# Mutations in an antibody Fv modelled against ribosomal protein bS16

The target was small ribosomal subunit protein bS16 from unclassified Deltaproteobacteria.

Target sequence: MATCIRLARCGMRNQPHFRVVVADSRRPVSGKFIEVIGSYNPRSADKKLSINKERFDHWKKNGACLSRTISELITNS

Starting Fv, numbered sequentially along each chain: VH: QVQLQESGPGLVKPSETLSLTCAVSGYSVDGGRQWGWIRQPPGKGLEWIGSINAYGVPYYNPSLKSRVTISVDTSKNQFSLKLSSVTAADTAVYYCAGMEMLEPGNANWGQGTLVTVSS VL: QSVLTQPPSVSAAPGQKVTISCSGSSSNIGWQGLSWYQQLPGTAPKLLIYDNSMRPSGIPDRFSGSKSGTSATLGITGLQTGDEADYYCGTDWYSNNAVFGGGTKLEIK

Here is the predicted structure of the unmutated complex.
Amino acid sequence: MATCIRLARCGMRNQPHFRVVVADSRRPVSGKFIEVIGSYNPRSADKKLSINKERFDHWKKNGACLSRTISELITNS
Amino acid sequence: QVQLQESGPGLVKPSETLSLTCAVSGYSVDGGRQWGWIRQPPGKGLEWIGSINAYGVPYYNPSLKSRVTISVDTSKNQFSLKLSSVTAADTAVYYCAGMEMLEPGNANWGQGTLVTVSS
Amino acid sequence: QSVLTQPPSVSAAPGQKVTISCSGSSSNIGWQGLSWYQQLPGTAPKLLIYDNSMRPSGIPDRFSGSKSGTSATLGITGLQTGDEADYYCGTDWYSNNAVFGGGTKLEIK
């Protein structure tokens, strides 16, 4: 299974935030996810991105690709 | 309406395998939810046993991991728990539950079933 | 031993307000959402709060939740005798290691 680490939208309509998820990279978003490994709140005054480092490293080591958005968030933090 | 119902033996002998099934109605067991098992010893708190995601990947409580198997049967629209090598410490009410990863407010729990481990 | 710490009990009179705390760490509630459950005697747990502060449909707004860092709080106002129950905090259990608090017994005096 080809896997990807990406954002998935959740939260209130006026105040969206995201979960950092591991999903199948070959299929359109269907509401099925392998794992939730973090959160991203672009409106947080504090820490916007929180990722479980152990799980992120595990999935990267096992060949997960990063979405462009995730790559940019990690590089700019 | 999503409904969950536990079934299985209420009495299990020490060293044997505890086996429970959760029947899901009103929702397909492969429809995108995670399915899990939680237990509660009499008079004590809740303990997460494990869950299985929409891709059939299980996650287990590290303290139980060597003894736990969770699986899904899509043909019967059920998921199950096996806990091997039980002792009196495994006596508890066992709950099955389902939750959406992005919409946890839609979680459903079964009513629970008491399993007693005794000779 | 529960991973999340809650007081074993709290008490208050009808009509009053109470808060119940839940303490964890950066490895659990620091990165994932926190839920609160009510368990009436002899029943399954019922979800009161998810994602730190969100109420499911049917939960009255006298129940509220908040989280700051690795600590979370359930607030209950306008206490009623029917609120006498055990209350548990817990993380998302479809992450790779879900945890619950030890529970707090609410007594209405």

Every structure and binding outcome described here was predicted by computation, not measured.

## Heavy-chain P104E

The first candidate replaced Pro104 in CDR-H3, which grazed target Arg19. The mutation was predicted to weaken binding and was dropped. The glutamate found no stable partner, and heavy-chain Met101 lost contact with target Arg19, Phe33 and Val36. Proline's rigidity may have held the loop in position.

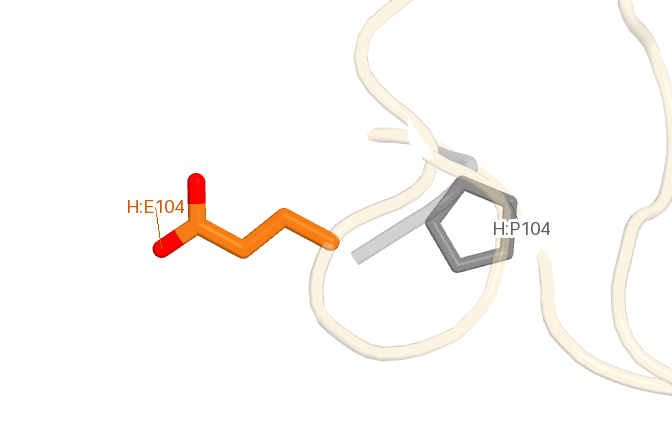
Heavy-chain P104E with the old binder overlaid on the new pose, in the close-up colours of gray (old side chain), orange (new) and blue (target residues, none near enough to draw here). In every panel, a dashed line is a polar contact in that particular model; the text follows the consensus of the predictions, so the two can differ.

## Light-chain Q32N

Gln32 in CDR-L1 had no lasting contact with the target. Shortening it left predicted binding essentially unchanged. Asparagine was equally unengaged, and the starting design remained the template.

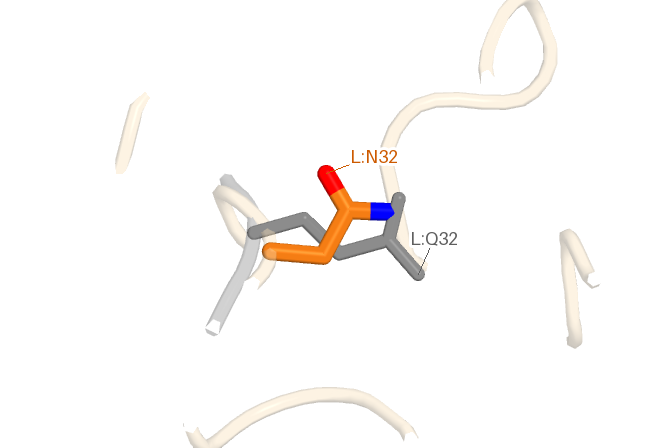
Light-chain Q32N, with no target residue near enough to draw.

## Light-chain G33F

The neighbouring Gly33 also lacked a steady contact. Phenylalanine here was predicted to strengthen binding, and this candidate became the template. The ring lay against target His17, Phe18, Arg19 and Ser39, probably filling space that glycine had left empty. Light-chain Trp31 and Asp51 also gained hydrogen bonds to target Ser39 and His17, respectively, although light-chain Tyr94 lost its bond to target Arg19.

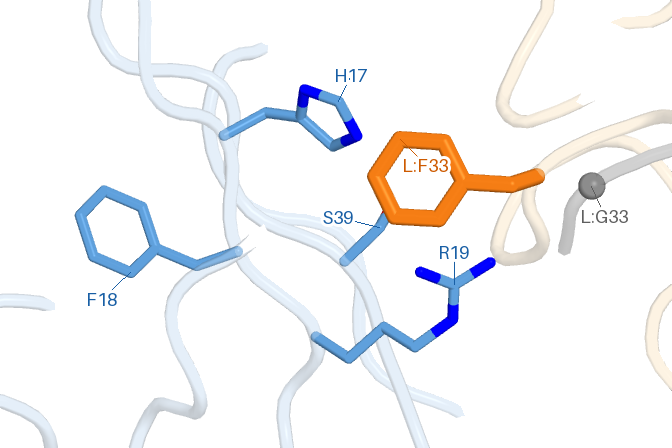
Light-chain G33F with target His17, Phe18, Arg19 and Ser39.

## Light-chain D92W

Asp92 in CDR-L3 formed a salt bridge with target Arg19. Substituting tryptophan was predicted to diminish binding, so aspartate stayed. The indole made no persistent contact, and heavy-chain Met101 slipped away from the same arginine. Losing the charge pair was the likeliest cause, though added bulk may have contributed.

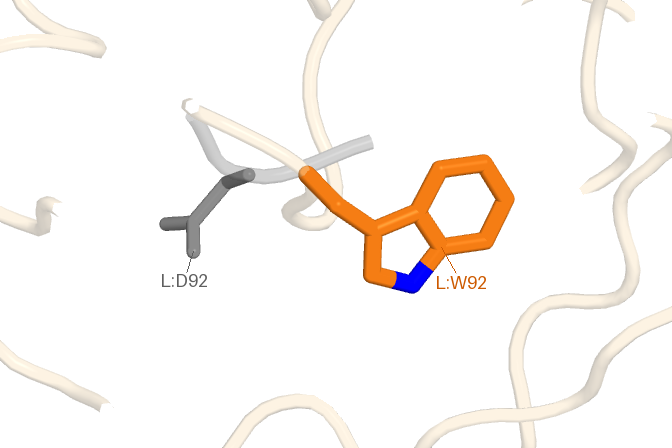
Light-chain D92W with the old binder overlaid on the new pose and no target residue in range.

## Heavy-chain M101V

Met101 in CDR-H3 rested against target Arg19, Val21, Phe33 and Val36. Valine was predicted to boost binding, and it joined G33F in the template. It touched only target Phe33, but heavy-chain Leu102 now reached target Cys10, and light-chain Tyr94 regained its hydrogen bond to target Arg19. The compact, branched side chain may have let its neighbours settle more comfortably.

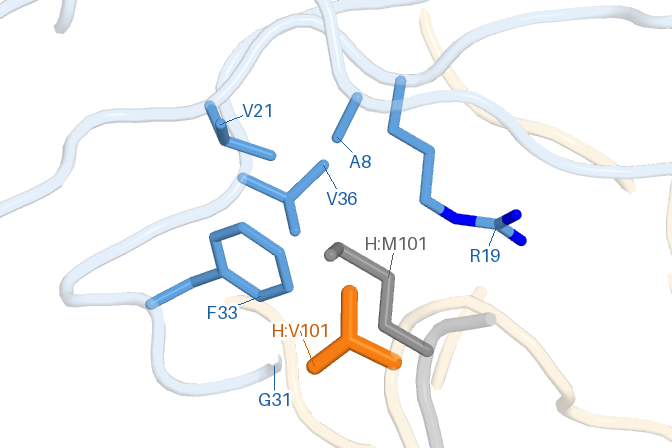
Heavy-chain M101V with target Ala8, Arg19, Val21, Gly31, Phe33 and Val36.

## Light-chain Y94W

Tyr94 in CDR-L3 hydrogen-bonded to target Arg19 and leaned on target Val36. With tryptophan, predicted binding was about the same, and the template stood. The larger ring lay against both residues, perhaps offsetting the lost hydrogen bond.

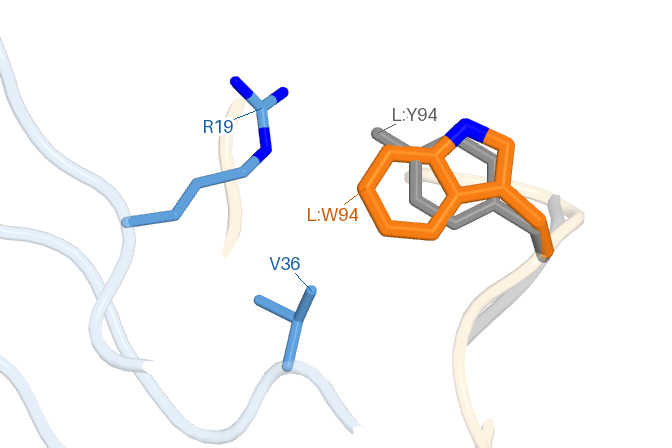
Light-chain Y94W with target Arg19 and Val36.

## Heavy-chain Y55F

Tyr55 in CDR-H2 covered target Lys32, Phe33 and Ile34. Removing its hydroxyl was predicted neither to strengthen nor to weaken binding, and the mutation was not kept. Phenylalanine preserved these contacts and added target Met1, suggesting that the ring did the work.

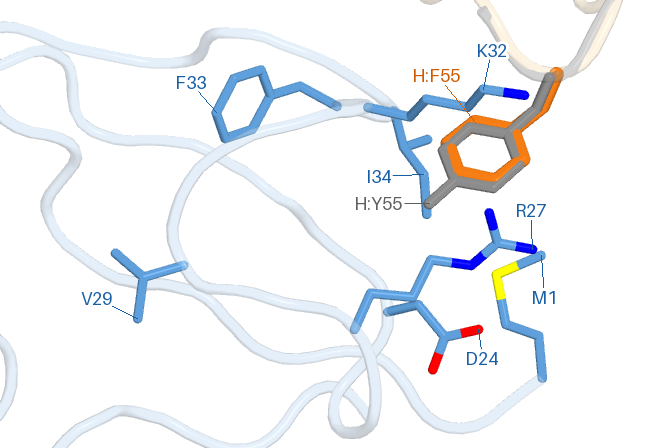
Heavy-chain Y55F with target Met1, Asp24, Arg27, Val29, Lys32, Phe33 and Ile34.

## Light-chain Y94F

This candidate removed the hydroxyl from Tyr94, the partner of target Arg19 and Val36. Predicted binding hardly moved, and tyrosine stayed. Phenylalanine only brushed those residues, while light-chain Asn96 gained a hydrogen bond to target Glu35. The tyrosine's hydrogen bond appeared dispensable.

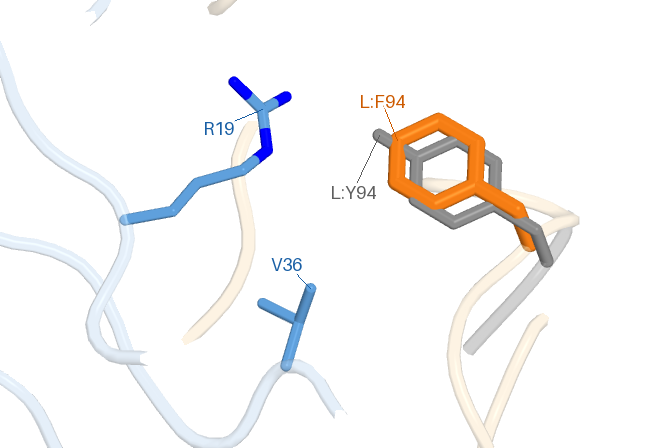
Light-chain Y94F with target Arg19 and Val36.

## Light-chain N96H

Asn96 in CDR-L3 sat against target Arg55, on a helix. Histidine made no appreciable difference to predicted binding and was not adopted. It kept the same contact, so either polar side chain seemed adequate.

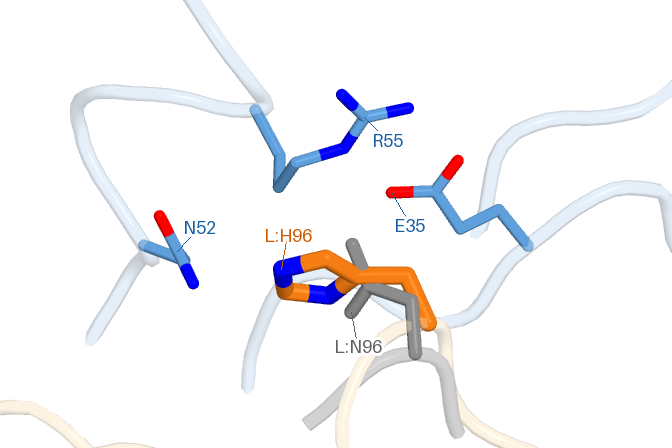
Light-chain N96H with target Glu35, Asn52 and Arg55.

## Heavy-chain Y59R

Tyr59 in CDR-H2 lay against target Glu35 and hydrogen-bonded to it. Arginine was predicted to leave binding much as it was, and the template was retained. It formed a salt bridge with target Glu35 and a hydrogen bond to the backbone of target Ile34. The cost of stripping water from the charges may have cancelled any benefit.

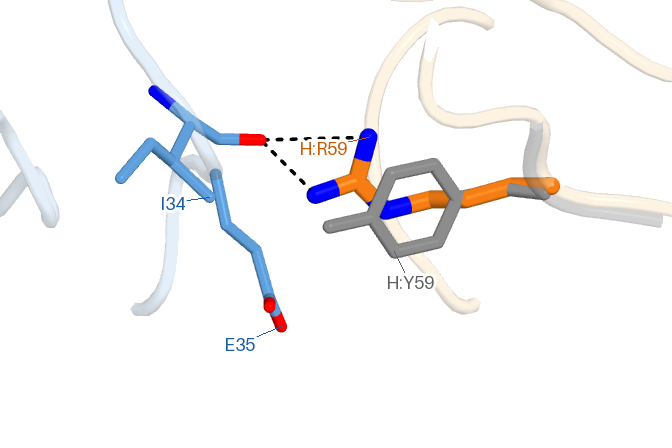
Heavy-chain Y59R with target Ile34 and Glu35.

## Heavy-chain Y59F

Phenylalanine next took the place of Tyr59, removing the hydroxyl available to target Glu35. Predicted binding again held level, leaving the template as before. The ring still touched the glutamate, which now bonded to light-chain Asn96. A polar bond from position 59 thus seemed optional.

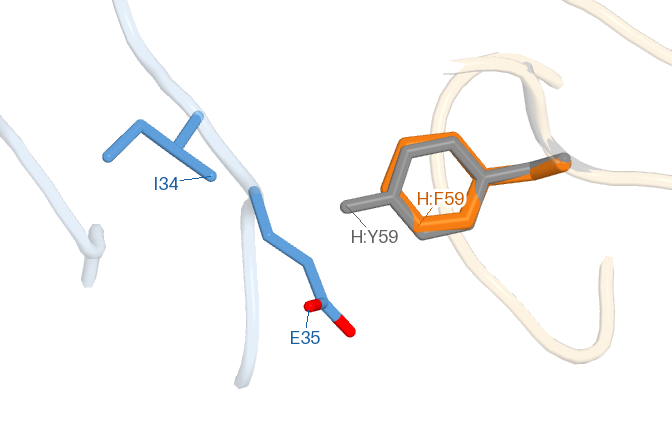
Heavy-chain Y59F with target Ile34 and Glu35.

## Heavy-chain G32Y

Gly32 in CDR-H1 made only glancing contact with target Gly31 and Lys32. Tyrosine was predicted neither to boost nor to diminish binding and was set aside. It settled against both loop residues, and the contacts did not explain why this brought no gain.

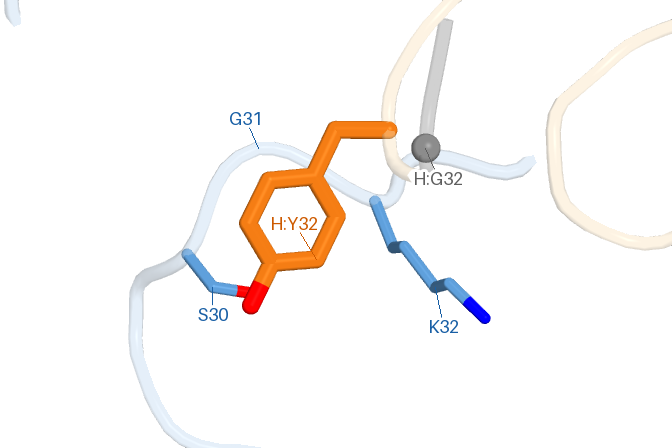
Heavy-chain G32Y with target Ser30, Gly31 and Lys32.

## Heavy-chain N53T

Asn53 in CDR-H2 hydrogen-bonded to the backbone of target Ile34, on a strand. The change to threonine was predicted to weaken binding severely and was rejected. Threonine merely skimmed target Phe33 and Ile34, and light-chain Tyr94 lost its bond to target Arg19. The shorter, branched side chain probably could not reach the backbone as the amide had.

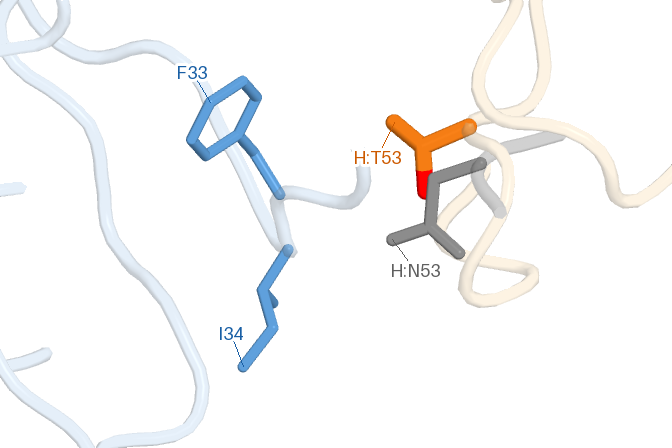
Heavy-chain N53T with target Phe33 and Ile34.

## Heavy-chain L102K

Leu102 in CDR-H3 nestled against target Ala8, Cys10 and Phe33. Lysine left predicted binding about level and was not carried forward. Of those contacts it kept only Phe33, and light-chain Tyr94 lost its bond to target Arg19. New packing of heavy-chain Asn53 against target Ile34 and heavy-chain Val101 against target Val36 may have compensated.

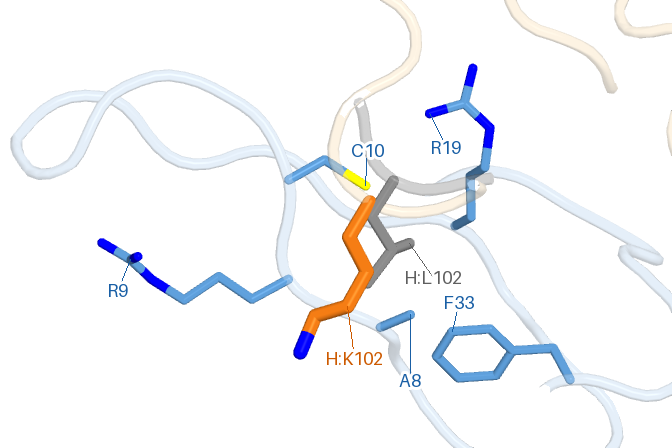
Heavy-chain L102K with target Ala8, Arg9, Cys10, Arg19 and Phe33.

## Heavy-chain L102I

Isoleucine was then tried in place of Leu102, opposite the same target Ala8, Cys10 and Phe33. No clear change in binding was predicted, so leucine remained. Isoleucine retained the last two contacts. Like lysine, it offered aliphatic carbons to target Phe33, which may have sufficed.

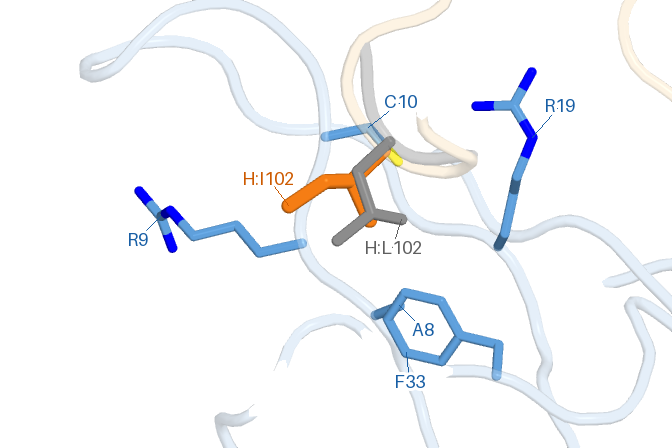
Heavy-chain L102I with target Ala8, Arg9, Cys10, Arg19 and Phe33.

## Heavy-chain D30S

Asp30 in CDR-H1 hydrogen-bonded through its backbone to target Lys32. The serine candidate matched the template in predicted binding and did not replace it. The bond survived, as expected of a main-chain contact, and the negative charge appeared unnecessary.

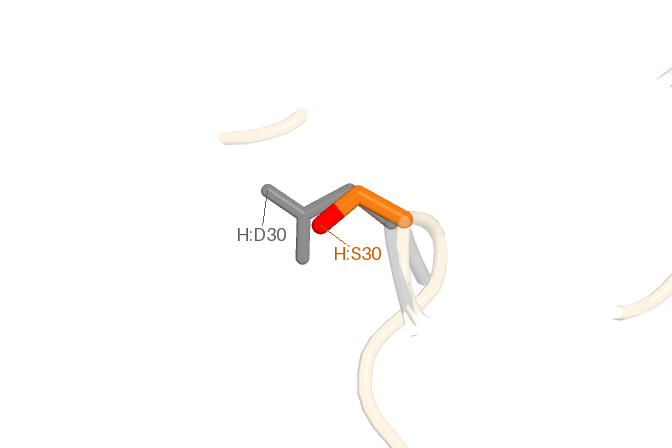
Heavy-chain D30S, with no target residue near enough to draw.

## Heavy-chain G31N

Gly31 in CDR-H1 lightly touched target Lys32. Asparagine had little predicted effect on binding and was not retained. It made no steady contact, and heavy-chain Asp30 lost its backbone bond to that lysine, implying that the bond contributed little.

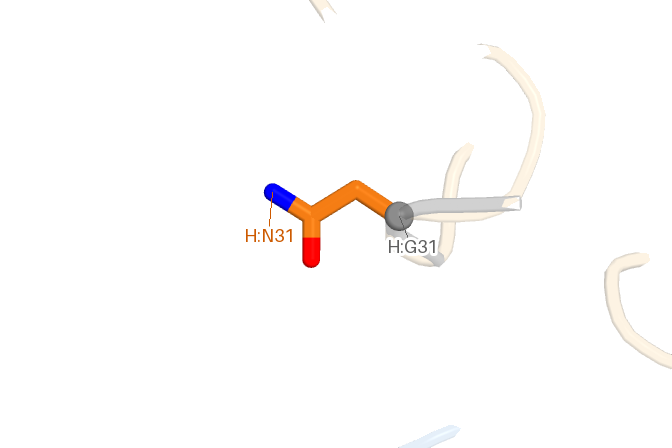
Heavy-chain G31N, with no target residue near enough to draw.

## Light-chain Y94P

Proline replaced Tyr94, removing the aromatic side chain that met target Arg19 and Val36. Predicted binding was nonetheless similar, and the template stood. Proline only grazed target Val36, and heavy-chain Asp30 lost its bond to target Lys32. Alongside the tryptophan and phenylalanine results, this suggested that position 94 bore little load.

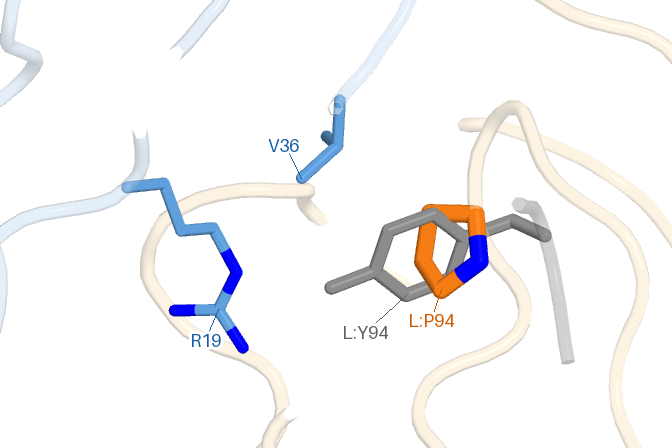
Light-chain Y94P with target Arg19 and Val36.

## The resulting design

The best design combined light-chain G33F with heavy-chain M101V. It was predicted to bind far more strongly than the starting Fv, with a confidently modelled interface.

Final sequence: VH: QVQLQESGPGLVKPSETLSLTCAVSGYSVDGGRQWGWIRQPPGKGLEWIGSINAYGVPYYNPSLKSRVTISVDTSKNQFSLKLSSVTAADTAVYYCAGMEVLEPGNANWGQGTLVTVSS VL: QSVLTQPPSVSAAPGQKVTISCSGSSSNIGWQFLSWYQQLPGTAPKLLIYDNSMRPSGIPDRFSGSKSGTSATLGITGLQTGDEADYYCGTDWYSNNAVFGGGTKLEIK

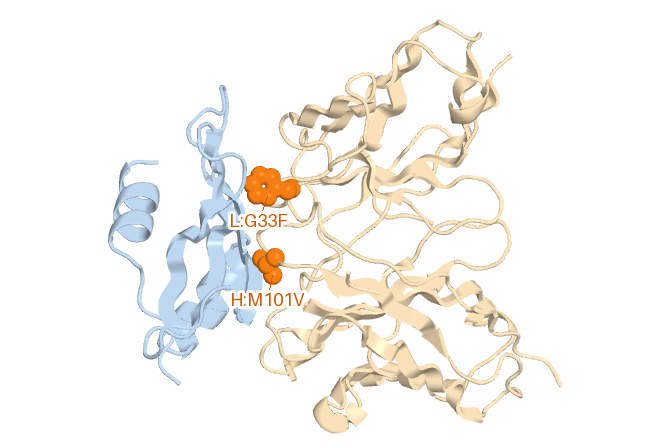
The whole final complex, with the target pale blue, the binder pale orange and side chains differing from the start as orange spheres.

## What the target asked of a binder

The predictions favored an interface built around target Arg19 and the stretch from Lys32 to Val36. Arg19 was paired with aspartates at light-chain 51 and 92, while an aromatic ring at light-chain 33 covered target His17, Phe18, Arg19 and Ser39. The backbone of target Ile34 was best served by asparagine at heavy-chain 53. Around target Phe33, the models preferred compact valine to methionine at heavy-chain 101, accepted either tyrosine or phenylalanine at heavy-chain 55, and tolerated several side chains with aliphatic carbons at heavy-chain 102. Light-chain Trp31 extended the interface over target Ile37 and Gly38 but was never varied.

The predictions argued against threonine at heavy-chain 53 above all, and also against trading light-chain Asp92 for a bulky neutral residue or heavy-chain Pro104 for glutamate. Heavy-chain 30, 31, 32 and 59 and light-chain 32, 94 and 96 tolerated the mutations tried, but extra contacts with target Lys32 or Glu35 brought no predicted gain.